The starting design was a 92-residue minibinder against a DUF488 family protein from Ktedonobacterales.

Target: MFLEASVYQVKQVPIEERKARYGLLVLVMRGWPRGIPRSLIHMWIKDAGPSLETLTALRQGLLSFEEFEGRYETELREQQSCVVKSYVKLSASSDERVVVEQLHDGSPLSYLWQLERLHSKVTLLCWEQQPPCHRYLLLRWLSAPLKLETN

Starting design: MSSKYILKFKGKDGELNFSLKDSKVSKEEVKKELEKEGVDAEKAFKLLSKHNLIITLESKNEKKFKENPLKIIFKRIVAGVEFLKKFGLDNQ

Folding the sequences together gives this model.
Amino acid sequence: MFLEASVYQVKQVPIEERKARYGLLVLVMRGWPRGIPRSLIHMWIKDAGPSLETLTALRQGLLSFEEFEGRYETELREQQSCVVKSYVKLSASSDERVVVEQLHDGSPLSYLWQLERLHSKVTLLCWEQQPPCHRYLLLRWLSAPLKLETN
Amino acid sequence: MSSKYILKFKGKDGELNFSLKDSKVSKEEVKKELEKEGVDAEKAFKLLSKHNLIITLESKNEKKFKENPLKIIFKRIVAGVEFLKKFGLDNQ
């Protein structure tokens, strides 16, 4: 099941409660949100957010929201690969960490559907505490009854 | 896209890149080090190669650039395998 939250809402939840409430925590922003430790996020998929070009065009008033929504959906469905990033700490006492970048041979949507098949809860994360936010569009498209149909 | 395994080390003096294909450290040396530490190297390589991973070690301490290259590669391979296991990707 896909869920959504703000990273700032998750930060306020005790660490031991996060797995039960949110399951897998997936950041779907192009940039890293301020004040969020790397340990809060399980996976970072920049390519699951709107491109910087599309975001910039919206902010500059060059796109209606309908045009933005259409471009964002097209970007998600037409990407042939995406990068999934995770920060792995080798031991609790080490200041070392390992950055794992997985090159997925498919769209961000295909990767997220794979995660849903493997995990009972997958939570899409952005910084915005209230709508509007692209995570609500992404959630709608991932949860649509027709996501498995080909016509 | 062909599966590959790429290792990177990042530190104060810049990014240090290792690839099993481009590394000064042979696959057999890496295999020996893994097996010495109790890791099934062939199983690890096979699993990692399915996922096209780039694995970079980050440290605040400059001394990590002076660490034995085999130990750095070992840490990254183990971290890659643990990433796949933690998120259920090792059985796909």
């Amino acid at each position: 099941m896909f869920l959504e939250a703000s990273v700032y809402q998750v930060k306020q939840v005790p660490i031991e409660e996060r797995k039960a409430r949110y399951g897998l925590l997936v950041l779907v922003m192009r940039g890293w949100p301020r004040g969020i430790p790397r340990s809060l996020i399980h996976m970072w998929i920049k390519d699951a957010g709107p491109s910087l070009e599309t975001l910039t065009a919206l902010r500059q008033g060059l796109l209606s929201f309908e045009e933005f929504e259409g471009r964002y959906e097209t970007e998600l469905r037409e990407q042939q690969s995406c990068v999934v990033k995770s920060y792995v700490k080798l031991s609790a006492s080490s200041d070392e960490r390992v950055v794992v970048e997985q090159l997925h041979d498919g769209s961000p949507l295909s990767y997220l559907w794979q995660l849903e098949r493997l995990h009972s809860k997958v939570t899409l994360l952005c910084w915005e505490q209230q709508p509007p936010c692209h995570r609500y569009l992404l959630l709608r498209w991932l949860s649509a009854p027709l996501k498995l149909e080909t016509n | 896209m062909s599966s590959k395994y790429i290792l990177k080390f990042k530190g104060k003096d810049g990014e240090l890149n290792f690839s099993l294909k481009d590394s000064k450290v042979s696959k057999e040396e890496v295999k020996k080090e893994l097996e010495k530490e109790g890791v099934d190297a062939e199983k690890a390589f096979k699993l990692l190669s399915k996922h096209n991973l780039i694995i970079t070690l980050e440290s605040k301490n400059e001394k990590k650039f002076k660490e034995n290259p085999l130990k750095i590669i070992f840490k990254r391979i183990v971290a890659g395998v643990e990433f796949l296991k933690k998120f259920g990707l090792d059985n796909q």

The binder's third strand paired with a target strand, with binder N52, I54, T56 and E58 making backbone hydrogen bonds to target L103, E101, V99 and R97. Its fourth helix lay alongside, setting F83 against target M43, S86, V100 and Q102, and F87 against target L24, H42 and M43. All structures and binding changes here were computed, and none was measured in the lab.

## Mutant 1: L20->N + K75->L

This pair was predicted to bind better than the start and became the working design. Binder K75 had packed on target L90 and formed a salt bridge with target E96. Leucine kept only the packing, while binder F65 gained contact with E96. Position 20 had no steady target contact either way. A nonpolar neighbour may suit L90, but neither change was tested alone.

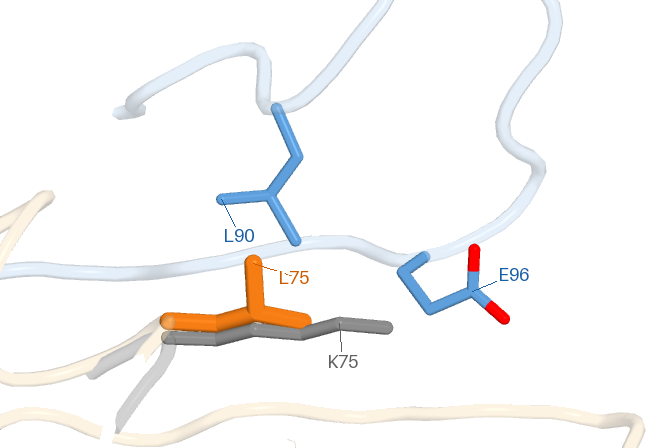
K75->L beside target L90 and E96, with the old side chain gray, the new one orange and target residues blue. Only one of the repeated predictions is pictured each time, with dashes for its possible hydrogen bonds; some don't hold up in repeat predictions, and the text doesn't count them.

## Mutant 2: F83->G

The change was predicted to be strongly deleterious. The phenylalanine had covered target M43, S86, V100 and Q102, and without it the binder could not be placed with confidence. Glycine leaves that surface uncovered and tends to destabilize helices, and either effect could have contributed.

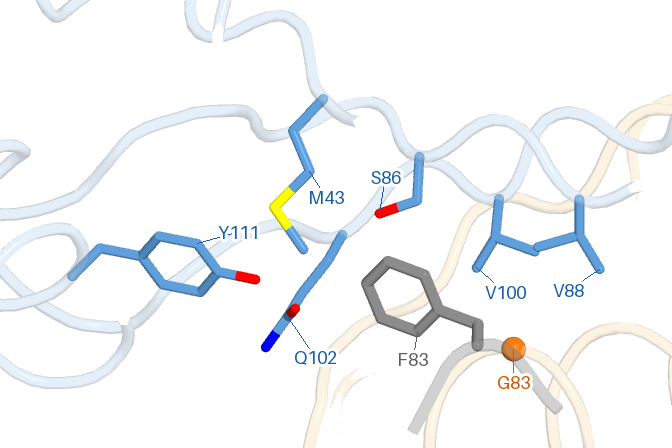
F83->G with target M43, S86, V100 and Q102.

## Mutant 3: E82->L + G88->M

Predicted binding was far weaker. Binder position 82 lost its faint contact with target V88, while the loop residue at 88, which had grazed target L118, now packed on target Y111. These contacts do not explain the drop, though the loop may have needed glycine's flexibility.

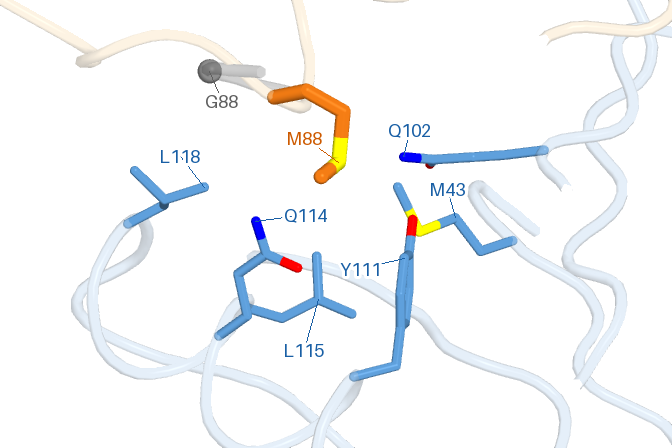
G88->M near target Y111, Q114 and L118.

## Mutant 4: I54->V + L57->A + F83->S

This mutant was predicted to bind much worse. V54 kept its backbone bond to target E101, but A57 hardly reached target V98, and S83 retained only target V100 from the ring's patch. Binder E58 also lost its backbone bond to target R97. Lost nonpolar packing is a plausible cause.

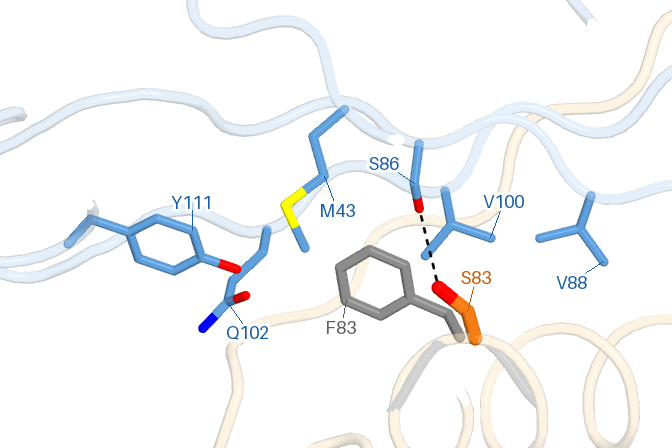
F83->S with target M43, S86, V100 and Q102.

## Mutant 5: L57->A

On its own, this change was predicted to weaken binding. Leucine had packed on target V98, whereas alanine only brushed it and R97. A methyl group appears too short to cover this part of the target strand.

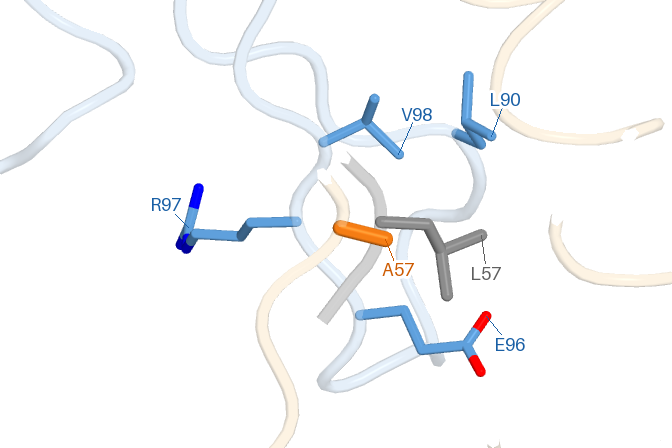
L57->A beside target R97 and V98.

## Mutant 6: L57->V

Valine was predicted to be neutral and was not adopted. It preserved the packing on target V98 and added contact with target E96. Its branched side chain suits a strand and seems to have been large enough here.

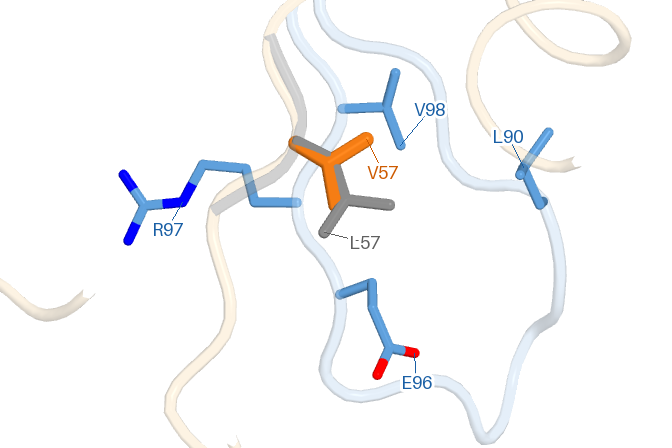
L57->V beside target E96 and V98.

## Mutant 7: T56->K + F87->H

Together these were predicted to be highly deleterious. K56 kept the backbone bond to target V99 and added a salt bridge with target E101. H87 kept phenylalanine's contacts with target L24, H42, M43 and H119. The contacts give no clear reason, although a polar ring may suit L24 and M43 poorly, and threonine favors strands more than lysine does.

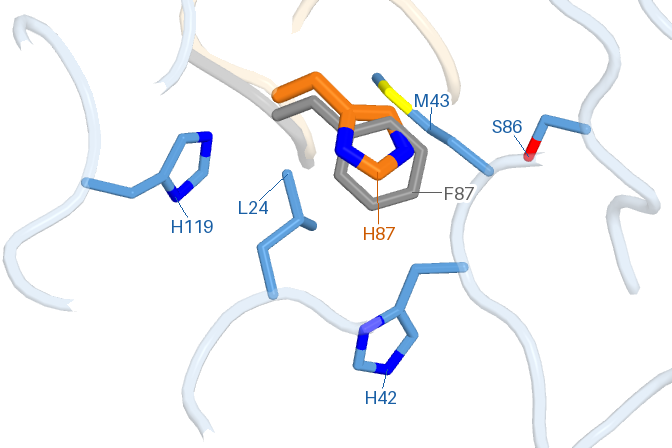
F87->H with target L24, H42, M43 and H119.

## Mutant 8: L57->M

Predicted binding stayed about the same, so leucine remained. Methionine packed on target V98 just as leucine had, suggesting that this spot accepts nonpolar side chains of several shapes.

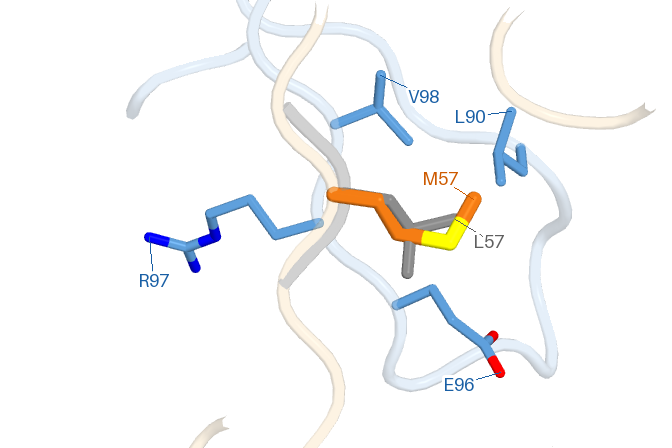
L57->M beside target V98.

## Mutant 9: E58->D

The shorter acid was predicted to bind more weakly. The backbone bond to target R97 gave way to a marginal contact, and binder A79 lost its packing on target V88. Aspartate is a poorer strand former than glutamate, which may have loosened the pairing despite the unchanged charge.

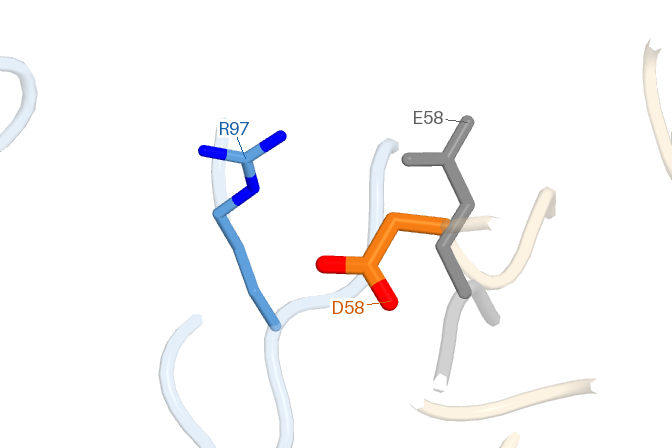
E58->D beside target R97.

## Mutant 10: I55->R + L57->V + F83->S

The combination was predicted to bind far worse. R55 traded packing on target V100 for a salt bridge and backbone bond with target E101. V57 bonded to target V99 in place of binder T56, and binder E58 lost its bond to target R97, suggesting that the strand had slipped out of register. S83 also gave up the ring's contacts with target M43, S86 and Q102.

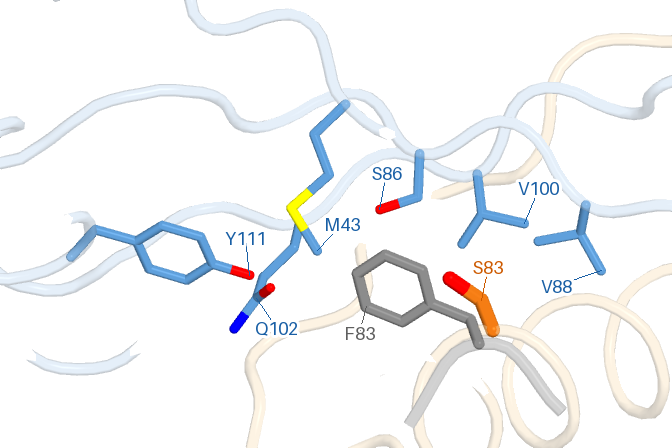
F83->S among target M43, S86, V88, V100 and Q102.

## Mutant 11: A79->E

This change was predicted to be beneficial and joined the working design. Alanine had packed on target V88 and V98. Glutamate kept V98 and reached target K89 to form a salt bridge. That charge pairing probably helped, although neighbouring contacts shifted too, with binder L53 gaining target V100 and binder L75 losing target L90.

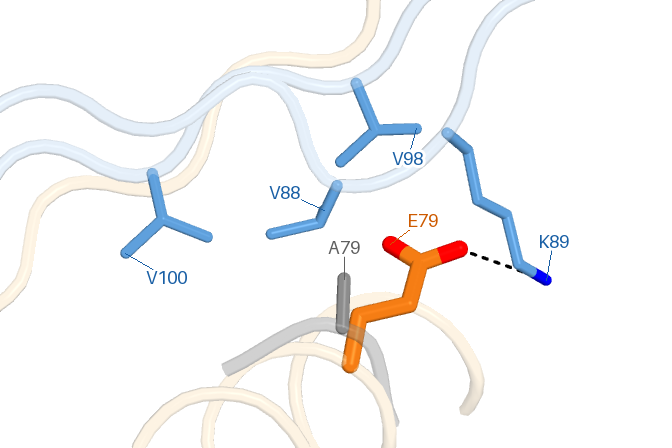
A79->E with target V88, K89 and V98.

## Mutant 12: I55->D + E79->Y + L89->S

These changes were predicted to weaken binding greatly. No reliable binding arrangement emerged, so there were no new contacts to read. The mutant put a charge where I55 had packed on target V100, removed the acid paired with target K89, and replaced a loop leucine that had lightly touched target M43, Y111 and L118. Any of these could have mattered.

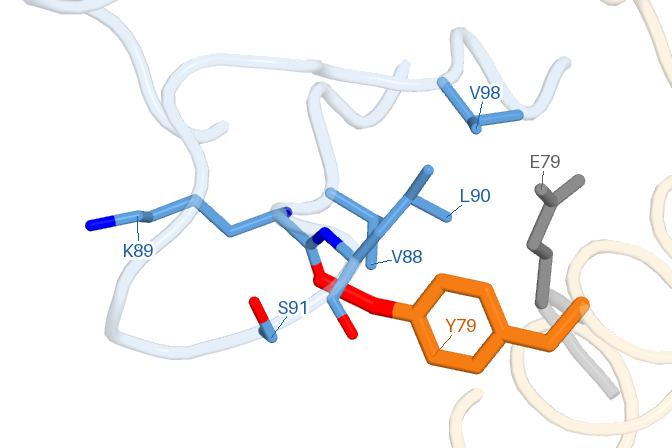
E79->Y near target K89 and V98.

## Mutant 13: L57->V

In the updated working design, valine was predicted to bind worse. It added target V98 to leucine's contact with E96, but binder I55 lost target V100, E58 lost its salt bridge with target R97, and F83 lost target M43. Since the same change had been neutral earlier, its effect seems to depend on the surrounding residues.

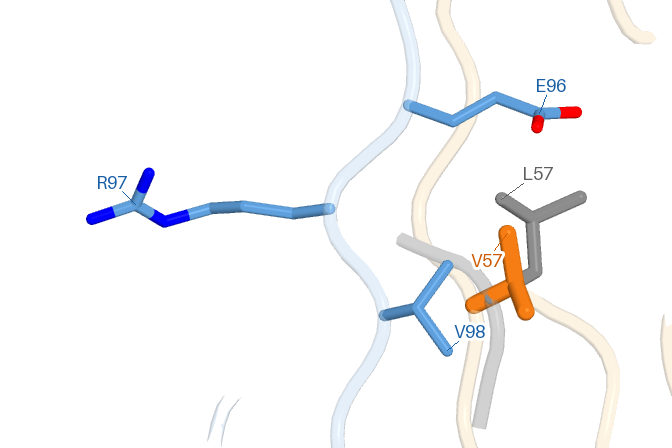
L57->V with target E96, R97 and V98.

## Mutant 14: L57->V + R76->A + D90->E

This set was predicted to bind more tightly and became the working design. V57 again packed on target E96 and V98. A76, like the arginine, only skimmed V98, and binder position 90 still had no steady contact. Elsewhere, binder N61 gained a hydrogen bond to target D95 and binder I72 packed on E96. Valine alone had been predicted to hurt, so one or both companions presumably mattered, perhaps indirectly.

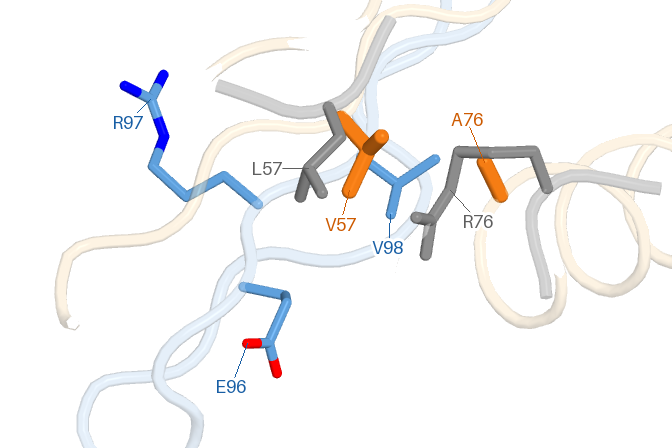
L57->V and R76->A near target E96, R97 and V98.

## Mutant 15: S59->P + F87->L

The pair was predicted to bind much more weakly. Proline removed serine's hydrogen bond to target E96, and binder N61 lost its bond to target D95. L87 still packed on target L24 and M43 but lost H42 and H119. Both a distorted strand end and the missing aromatic ring are plausible causes.

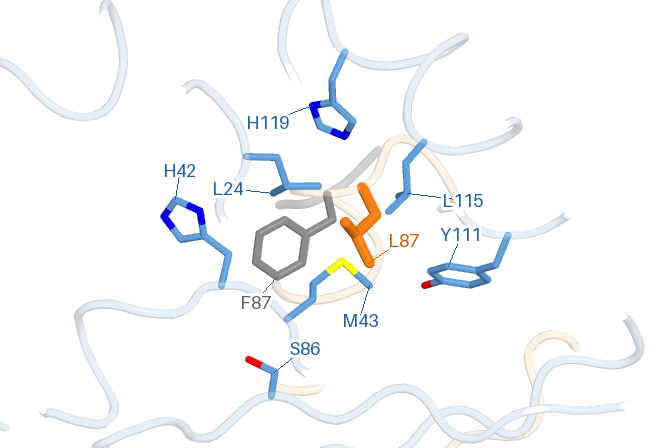
F87->L with target L24, H42, M43 and H119.

## Mutant 16: K60->Y

Tyrosine was predicted to make little difference and was not kept. The backbone bond to target D95 faded to a slight contact, and binder S59 and N61 lost their hydrogen bonds to target E96 and D95. These peripheral bonds may therefore contribute little.

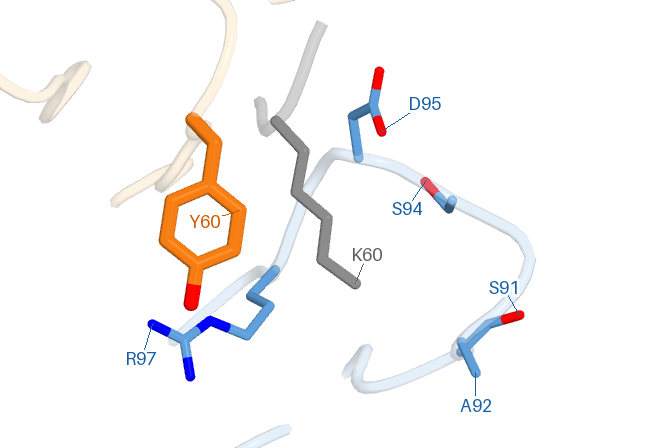
K60->Y near target S94, D95 and R97.

## Mutant 17: I54->T

The change was predicted to be neutral, and isoleucine stayed. Threonine lost the packing on target L103 but kept the backbone bond to target E101. Both side chains are branched and suit strands, which may matter more here than covering L103.

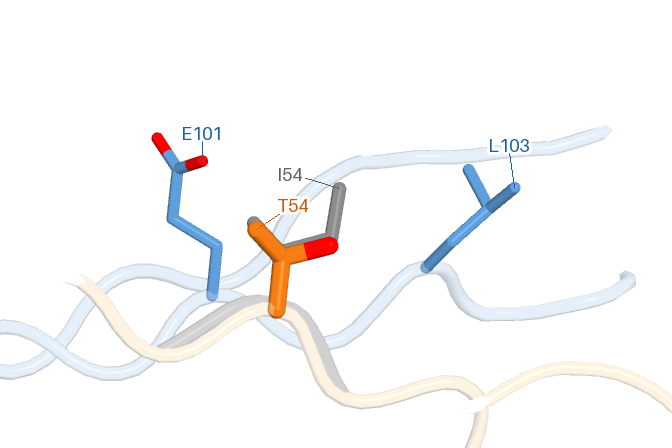
I54->T beside target E101 and L103.

## What the predictions favor

The best design was mutant 14, carrying L20->N + L57->V + K75->L + R76->A + E79 in place of A79 + D90->E. It was predicted to bind far better than the start, with a confidently modelled interface.

Final design: MSSKYILKFKGKDGELNFSNKDSKVSKEEVKKELEKEGVDAEKAFKLLSKHNLIITVESKNEKKFKENPLKIIFLAIVEGVEFLKKFGLENQ

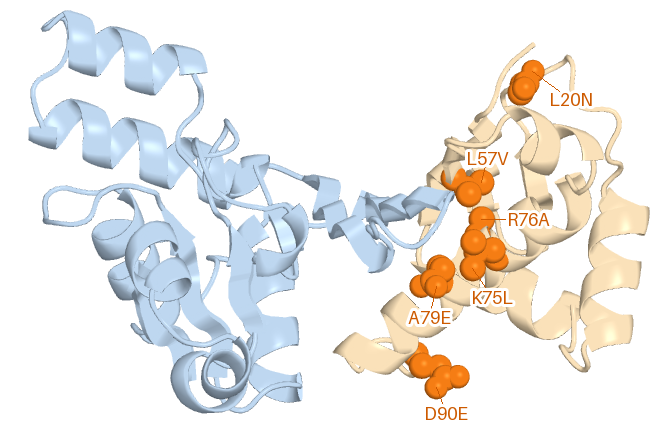
The final complex, with the target pale blue, the binder pale orange and side chains that differ from the start as orange spheres.

The predictions favor a binder strand paired in register with target R97 to L103 through binder positions 52, 54, 56 and 58. Isoleucine or threonine served at 54, and glutamate was preferred to aspartate at 58. Nonpolar side chains at 55 and 57 covered target V100 and V98, with 57 needing more than alanine and the best choice depending on context.

On the helix, they favor F83 over target M43, S86, V88 and V100, and an acid at 79 near target K89. F87 against target L24, H42, M43 and H119 also looks worth keeping, though it was only replaced alongside other changes, as was I55.

The things to avoid are shrinking F83, weakening the strand pairing, and probably putting a charge against V100. A new salt bridge is no guarantee either, since both mutants that gained one with target E101 were predicted to bind far worse.